User: The target is an ATP-binding protein from an Actinomycetes bacterium: MRFTYLLDGDARQLRDLRAELAIWADPATGVIDDLLIVTNELAANALIYGSPPIKVSLQAYQDSVRIQVTQSCPMTGTLPQLASPGGERGRGLLLVSALSKAWGWSFNGRQLVVWAVLALPGNLSQ

The starting design is a 64-residue minibinder: MKEDPNAEDIFGFKPTDEDIEELKKMSLKQFKKLDEIDDDEAWIELYKEFLDNRYEYLKKRREQ

Where does it sit?

Expert: The binder's second and third helices lie across a helical face of the target, which mixes nonpolar I37, I48, L94 and L95 with charged R18, D34, E41 and R91. Its N-terminal loop reaches the target strand around W103. All structures and binding effects here are computed predictions, not experimental measurements.

User: Call the best design so far the parent. Edited residues are always the binder's, and those they touch are the target's. The first mutant has K2A and F31M. K2, in the N-terminal loop, grazes A83, G104 and W105, while F31, in helix 2, rests on R18, I37, N40 and E41. Is this a predicted improvement on the parent?

Expert: No, roughly equal, so the parent stays. A2 skims W105 and S106, and M31 keeps every partner but E41. Flexible, nonpolar methionine seems able to fill much of the ring's space.

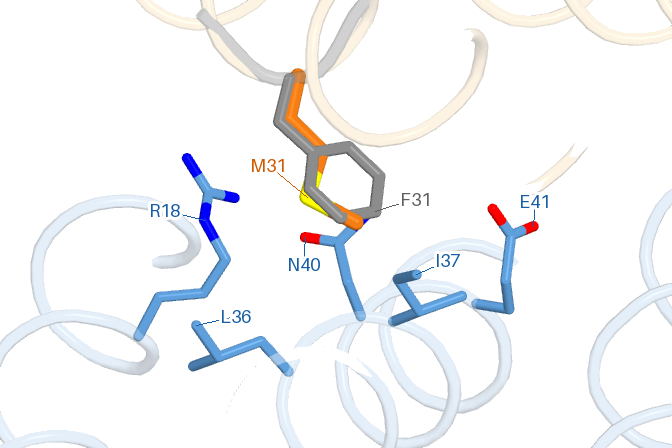
F31M beside target R18, I37, N40 and E41, with the old side chain gray, the new one orange and target residues blue. Here and below, any dashes link polar atoms that lie close in one sampled model; some don't hold up in repeat predictions, and the text doesn't count them.

User: Now F31M comes with P5F. P5, also in that loop, touches W103 and hydrogen-bonds to it through the backbone. What is the predicted change in binding?

Expert: None. F5 keeps both interactions and adds W105, while M31 and binder Y47 lose their packing against target E41. Any benefit from the extra ring may be small or offset.

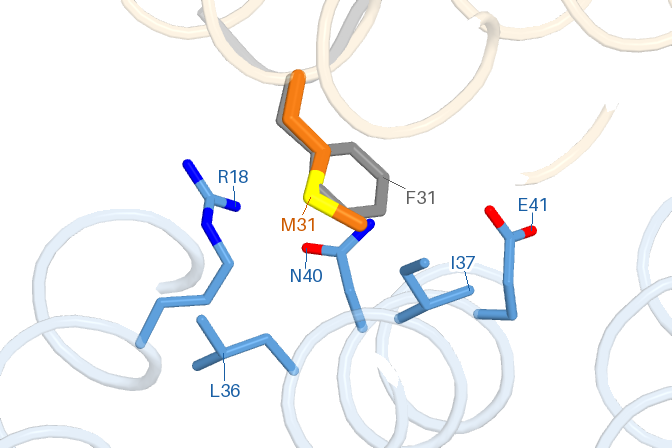
F31M with target R18, L36, I37, N40 and E41.

User: In helix 3, take K48S and Y55F. K48 forms a salt bridge with E88, and Y55 lies against G86 and R91. Would you expect these edits to loosen the binder's hold?

Expert: No, the predicted hold is about the same. S48 has no lasting contact, and F55 keeps both partners. Neither the salt bridge nor the hydroxyl appears essential.

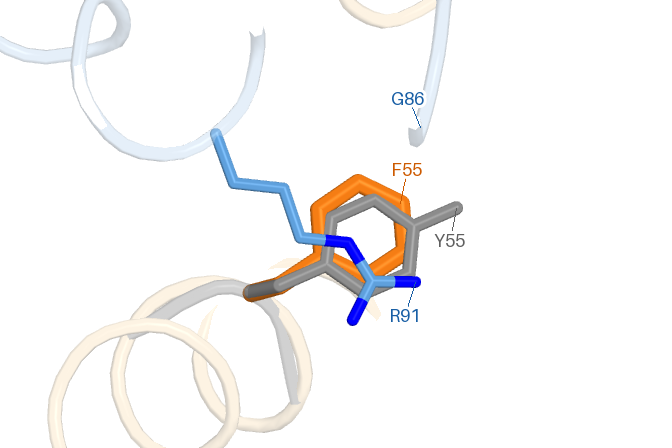
Y55F beside target G86 and R91.

User: In the N-terminal loop, D4 touches A102 and makes a backbone hydrogen bond with W103. Is the computed effect of D4W on affinity positive, negative or null?

Expert: Essentially null. W4 spreads over L82, A83, W103, G104 and W105, but the backbone bond goes. The broader packing may only compensate for that loss.

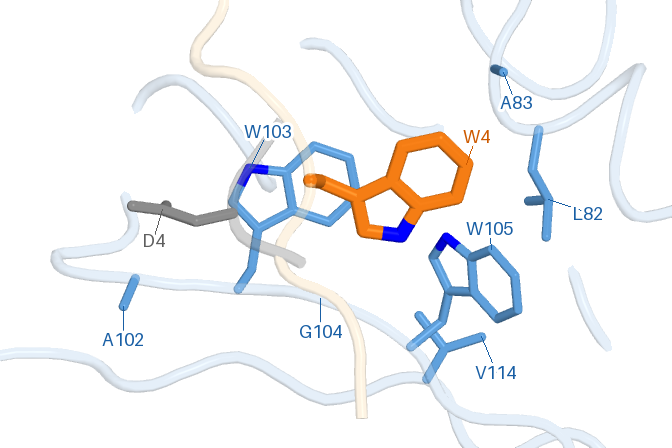
D4W among target L82, A83, W103, G104 and W105.

User: Next come S27A and L51A. S27, in helix 2, just brushes I37 and L95. L51, in helix 3, presses on R91 and G92. Is this mutant predicted to bind more tightly than the parent?

Expert: Yes, more tightly, and it becomes the parent. A27 settles against I37, while A51 keeps R91 and gives up G92. Alanine favors helices, suits a nonpolar neighbor better than serine, and may ease crowding at 51. The edits come together, so neither can take the credit alone.

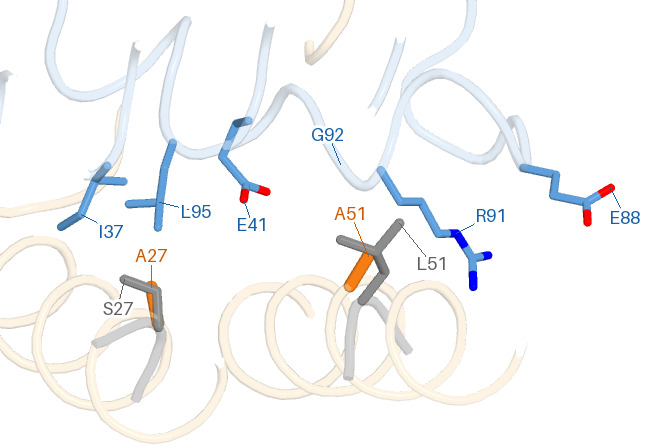
L51A and S27A with target I37, R91, G92 and L95.

User: On that parent, consider A7V and K48Y. A7, in helix 1, now only grazes S97, and K48 skims I48, Y49 and E88. Do the predictions show an improvement?

Expert: No, they are about level. V7 meets L94, S97 and A98, with a backbone hydrogen bond to S97. Y48 hydrogen-bonds to Y49 and leans on R89. Binder I10, I20 and I44 lose packing, however, so gains and losses may cancel.

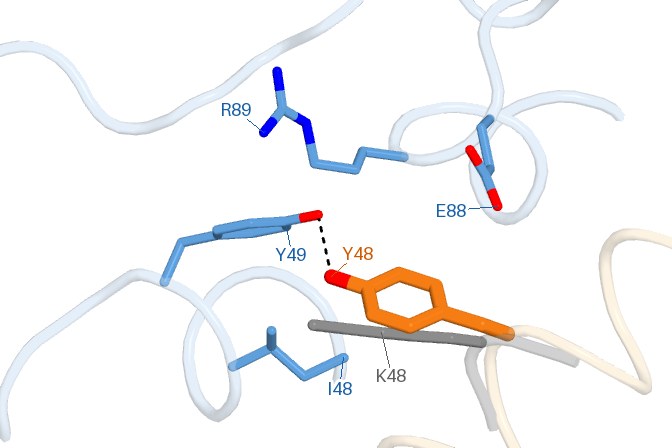
K48Y near target I48, Y49, E88 and R89.

User: What about P5A with L23A? P5 now lightly touches W103 and G104, and L23, in helix 2, lies on L94 and L95. A verdict on the predicted binding change?

Expert: None. A5 packs against W103 and bonds to its backbone, while A23 scarcely reaches L95. New contacts elsewhere, including a salt bridge from binder E56 to target R91, may make up for the missing leucine.

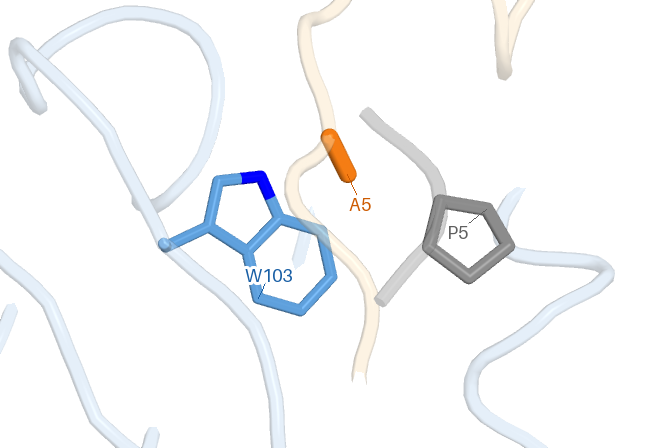
P5A beside target W103, with the old binder laid onto the new pose.

User: Then K24F and L58M. K24, in helix 2, pairs with D34 and lies along I37 and L99. L58, in helix 3, rests on L94. Would you expect a looser hold?

Expert: Yes, it is predicted to loosen, so both edits are dropped. F24 keeps the nonpolar contacts but puts an uncharged ring against acidic D33 and D34, and M58 hardly reaches L94. Losing the salt bridge is a plausible cause, though neither edit is isolated.

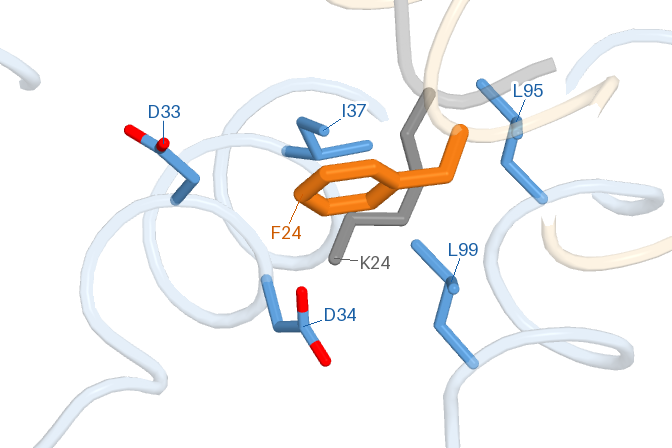
K24F among target D33, D34, I37, L95 and L99.

User: Suppose F31M is combined with Y55F. F31 still meets R18, I37, N40 and E41, and Y55 sits on R91. Is the modelled effect on affinity positive, negative or null?

Expert: Null. M31 again gives up only E41, and F55 touches G86 as well as R91. Both edits probably preserve enough bulk to do the same job.

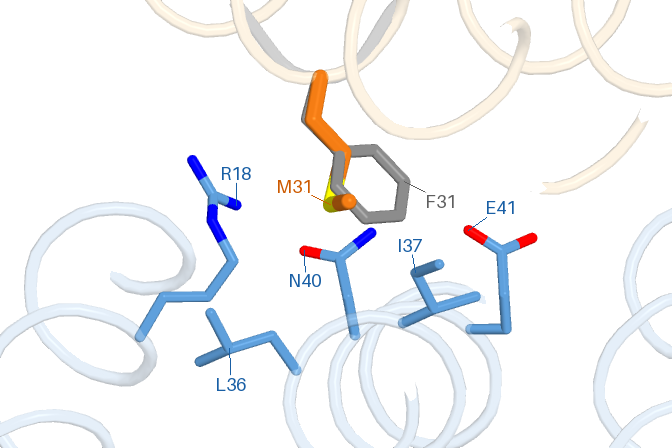
F31M against target R18, I37, N40 and E41.

User: Take L58A alone, replacing the leucine that rests on L94. Is binding predicted to be tighter than the parent's?

Expert: Yes, tighter, and L58A is carried forward. A58 makes little contact with L94, but binder F13 and P15 now close against that residue, and binder E56 forms a salt bridge with target R91. The smaller side chain may make room for the loop after helix 1, which longer leucine or methionine might obstruct.

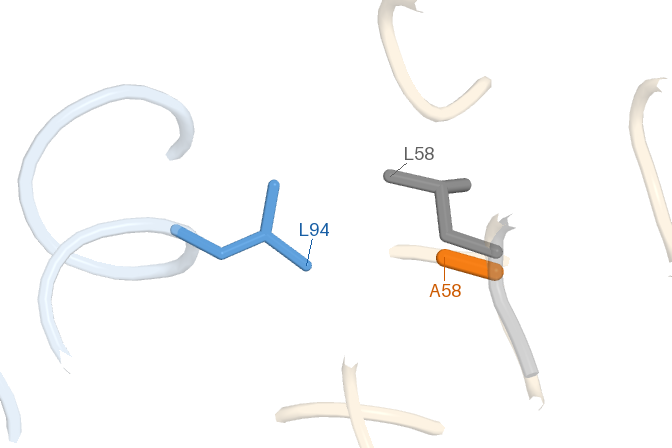
L58A beside target L94.

User: Back in the N-terminal loop, take M1N and D4F. M1 touches S106. D4 touches A102 and hydrogen-bonds to the backbone of W103. Is this a predicted improvement?

Expert: Yes, and it is the new parent. N1 lies against W115 and hydrogen-bonds to it. F4 covers L82, W103, G104 and W105 while keeping the backbone bond that W4 loses. Combining ring packing with that bond may be what helps, but N1 could also contribute.

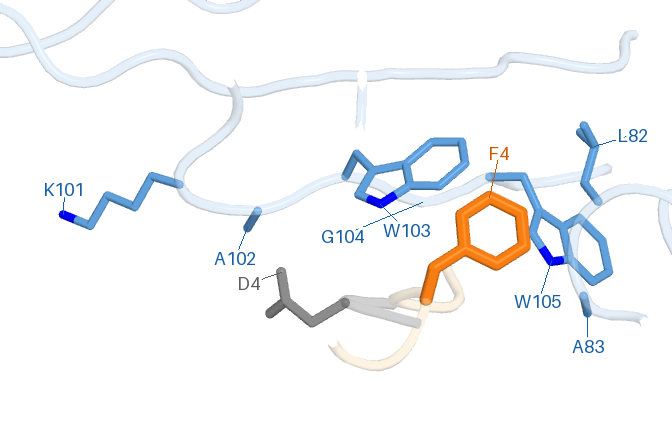
D4F among target L82, W103, G104 and W105.

User: F4Y adds a hydroxyl to that ring on L82 and W103 to W105. What happens to predicted binding?

Expert: Nothing. Y4 keeps those contacts, reaches P85 and hydrogen-bonds to the backbone of L82, while binder N1 and D52 lose some packing. The new bond may merely replace one with water. F4 stays.

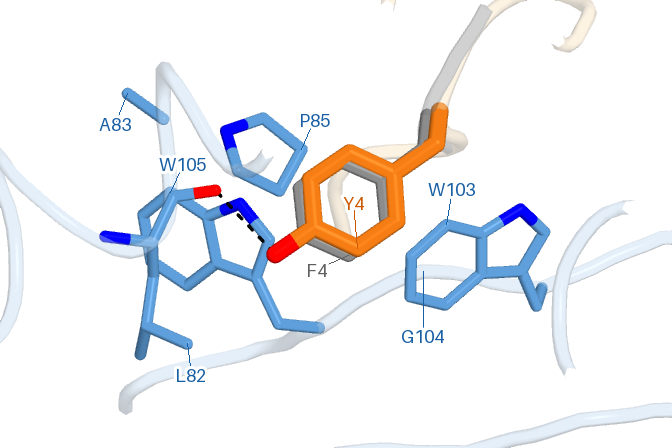
F4Y with target L82, P85, W103, G104 and W105.

User: K2 now lies against W105, and their backbones are hydrogen-bonded. Would you expect K2R to weaken the hold?

Expert: No, the computed hold is much the same. R2 makes the same contacts, as one might expect of another long, positive side chain on the same backbone.

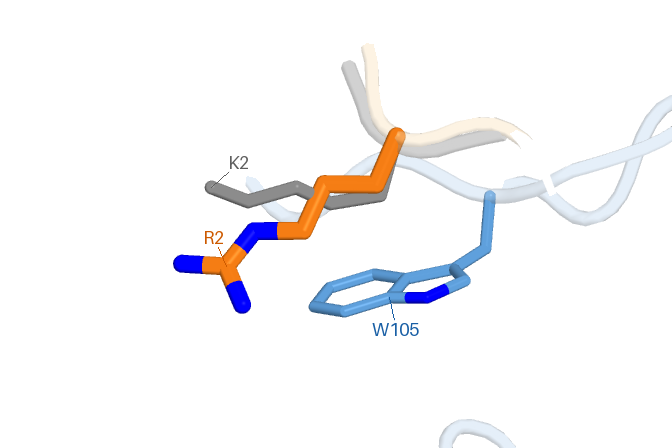
K2R beside target W105.

User: The binder's own I37, in the loop between helices 2 and 3, just grazes target R12. Is the predicted effect of I37E on affinity positive, negative or null?

Expert: Null. E37 also only grazes R12. Despite the opposite charges, no salt bridge forms, so the glutamate probably faces mostly solvent.

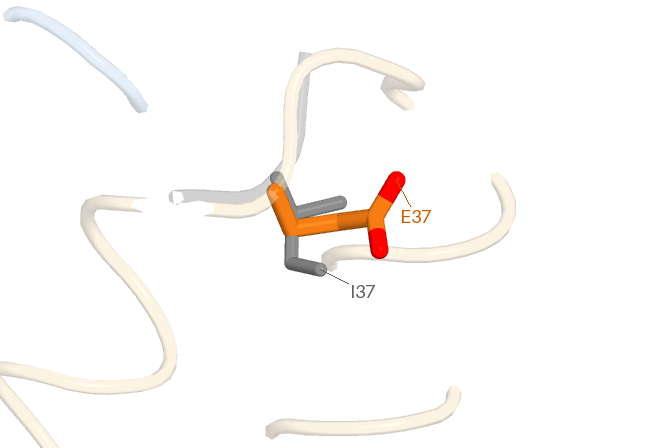
I37E, with no target residue close enough to draw.

User: In helix 3, consider I44A and K48N. I44 rests on target I48, and binder K48 now touches Y49. Is tighter binding predicted?

Expert: No, about as tight. Both shorter side chains largely withdraw from their partners, while binder W43 gains contact with target A44. These positions seem to lie at a forgiving edge of the interface.

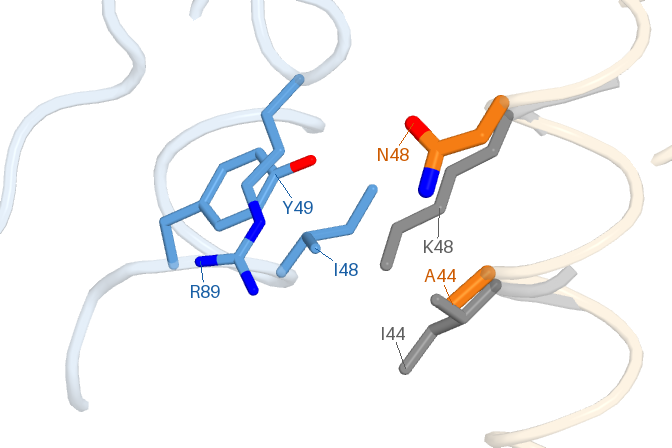
K48N and I44A near target I48, Y49 and R89.

User: Now F4L and I20F. F4 covers L82 and W103 to W105, and I20, in helix 2, sits on A98. Is this expected to improve on the parent?

Expert: No, it is a predicted step backward. L4 keeps the backbone bond and strand contacts but loses L82, while F20 still sits on A98. Leucine may cover too little at 4, or the ring may be too bulky at 20. This pair cannot separate the two.

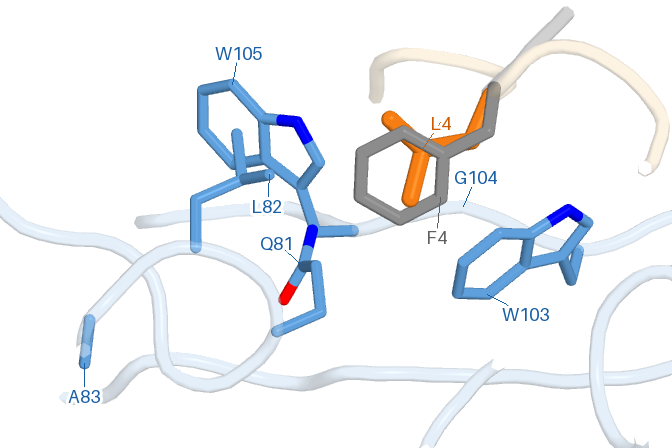
F4L near target L82, W103, G104 and W105.

User: And I37M, at the binder loop position that grazes target R12? A verdict on the predicted effect on binding?

Expert: Decline, and a large one. M37 makes a backbone hydrogen bond to R12, and binder D35 gains one to target R15. Binder D52 stops packing against target R91, but that also happens with I37E, at no apparent cost. The contacts do not explain this drop.

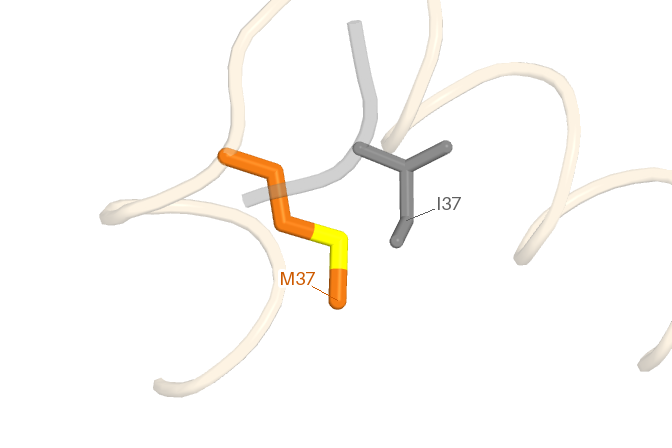
I37M, with no target residue near enough to be shown.

User: Which design is best overall, and what does this target want from a binder?

Expert: The best carries M1N, D4F, S27A, L51A and L58A. It is predicted to bind far better than the start, with a confidently modelled interface: NKEFPNAEDIFGFKPTDEDIEELKKMALKQFKKLDEIDDDEAWIELYKEFADNRYEYAKKRREQ

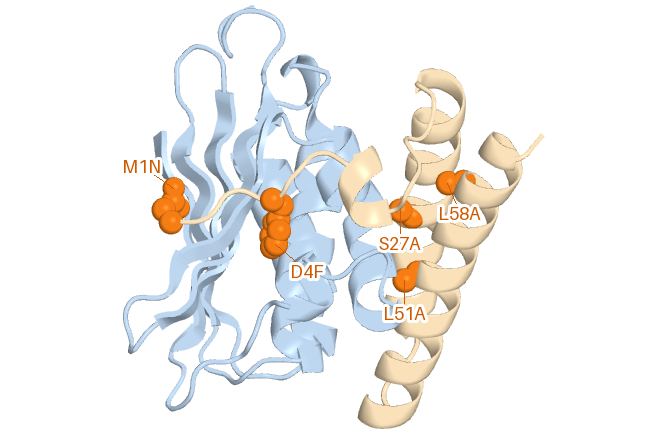
The whole final complex, with the target pale blue, the binder pale orange and side chains that differ from the start as orange spheres.

Along the target's W103 to W105 strand, the predictions favor backbone hydrogen bonds from binder positions 2 and 4, with phenylalanine or tyrosine at 4 reaching target L82, alongside asparagine at 1. On the helical face they favor alanine at 58, apparently letting binder F13 and P15 cover target L94, and the alanine pair at 27 and 51.

The best design also keeps a bulky nonpolar residue at 31, phenylalanine, though methionine appears to serve too. Binder K24, D35 and R54 pair with target D34, R18 and E41, and binder D52 and E56 with target R91. Binder W43 and Y47 cover target I48. Of these charged and aromatic residues, only K24 is edited, so the others' importance is inferred from contacts. Binder positions 5, 44 and 48 look tolerant.

The predictions argue against methionine at binder position 37, K24F with L58M, and F4L with I20F. Extra contacts alone often bring no predicted gain, so the target seems to favor a close fit over added bulk.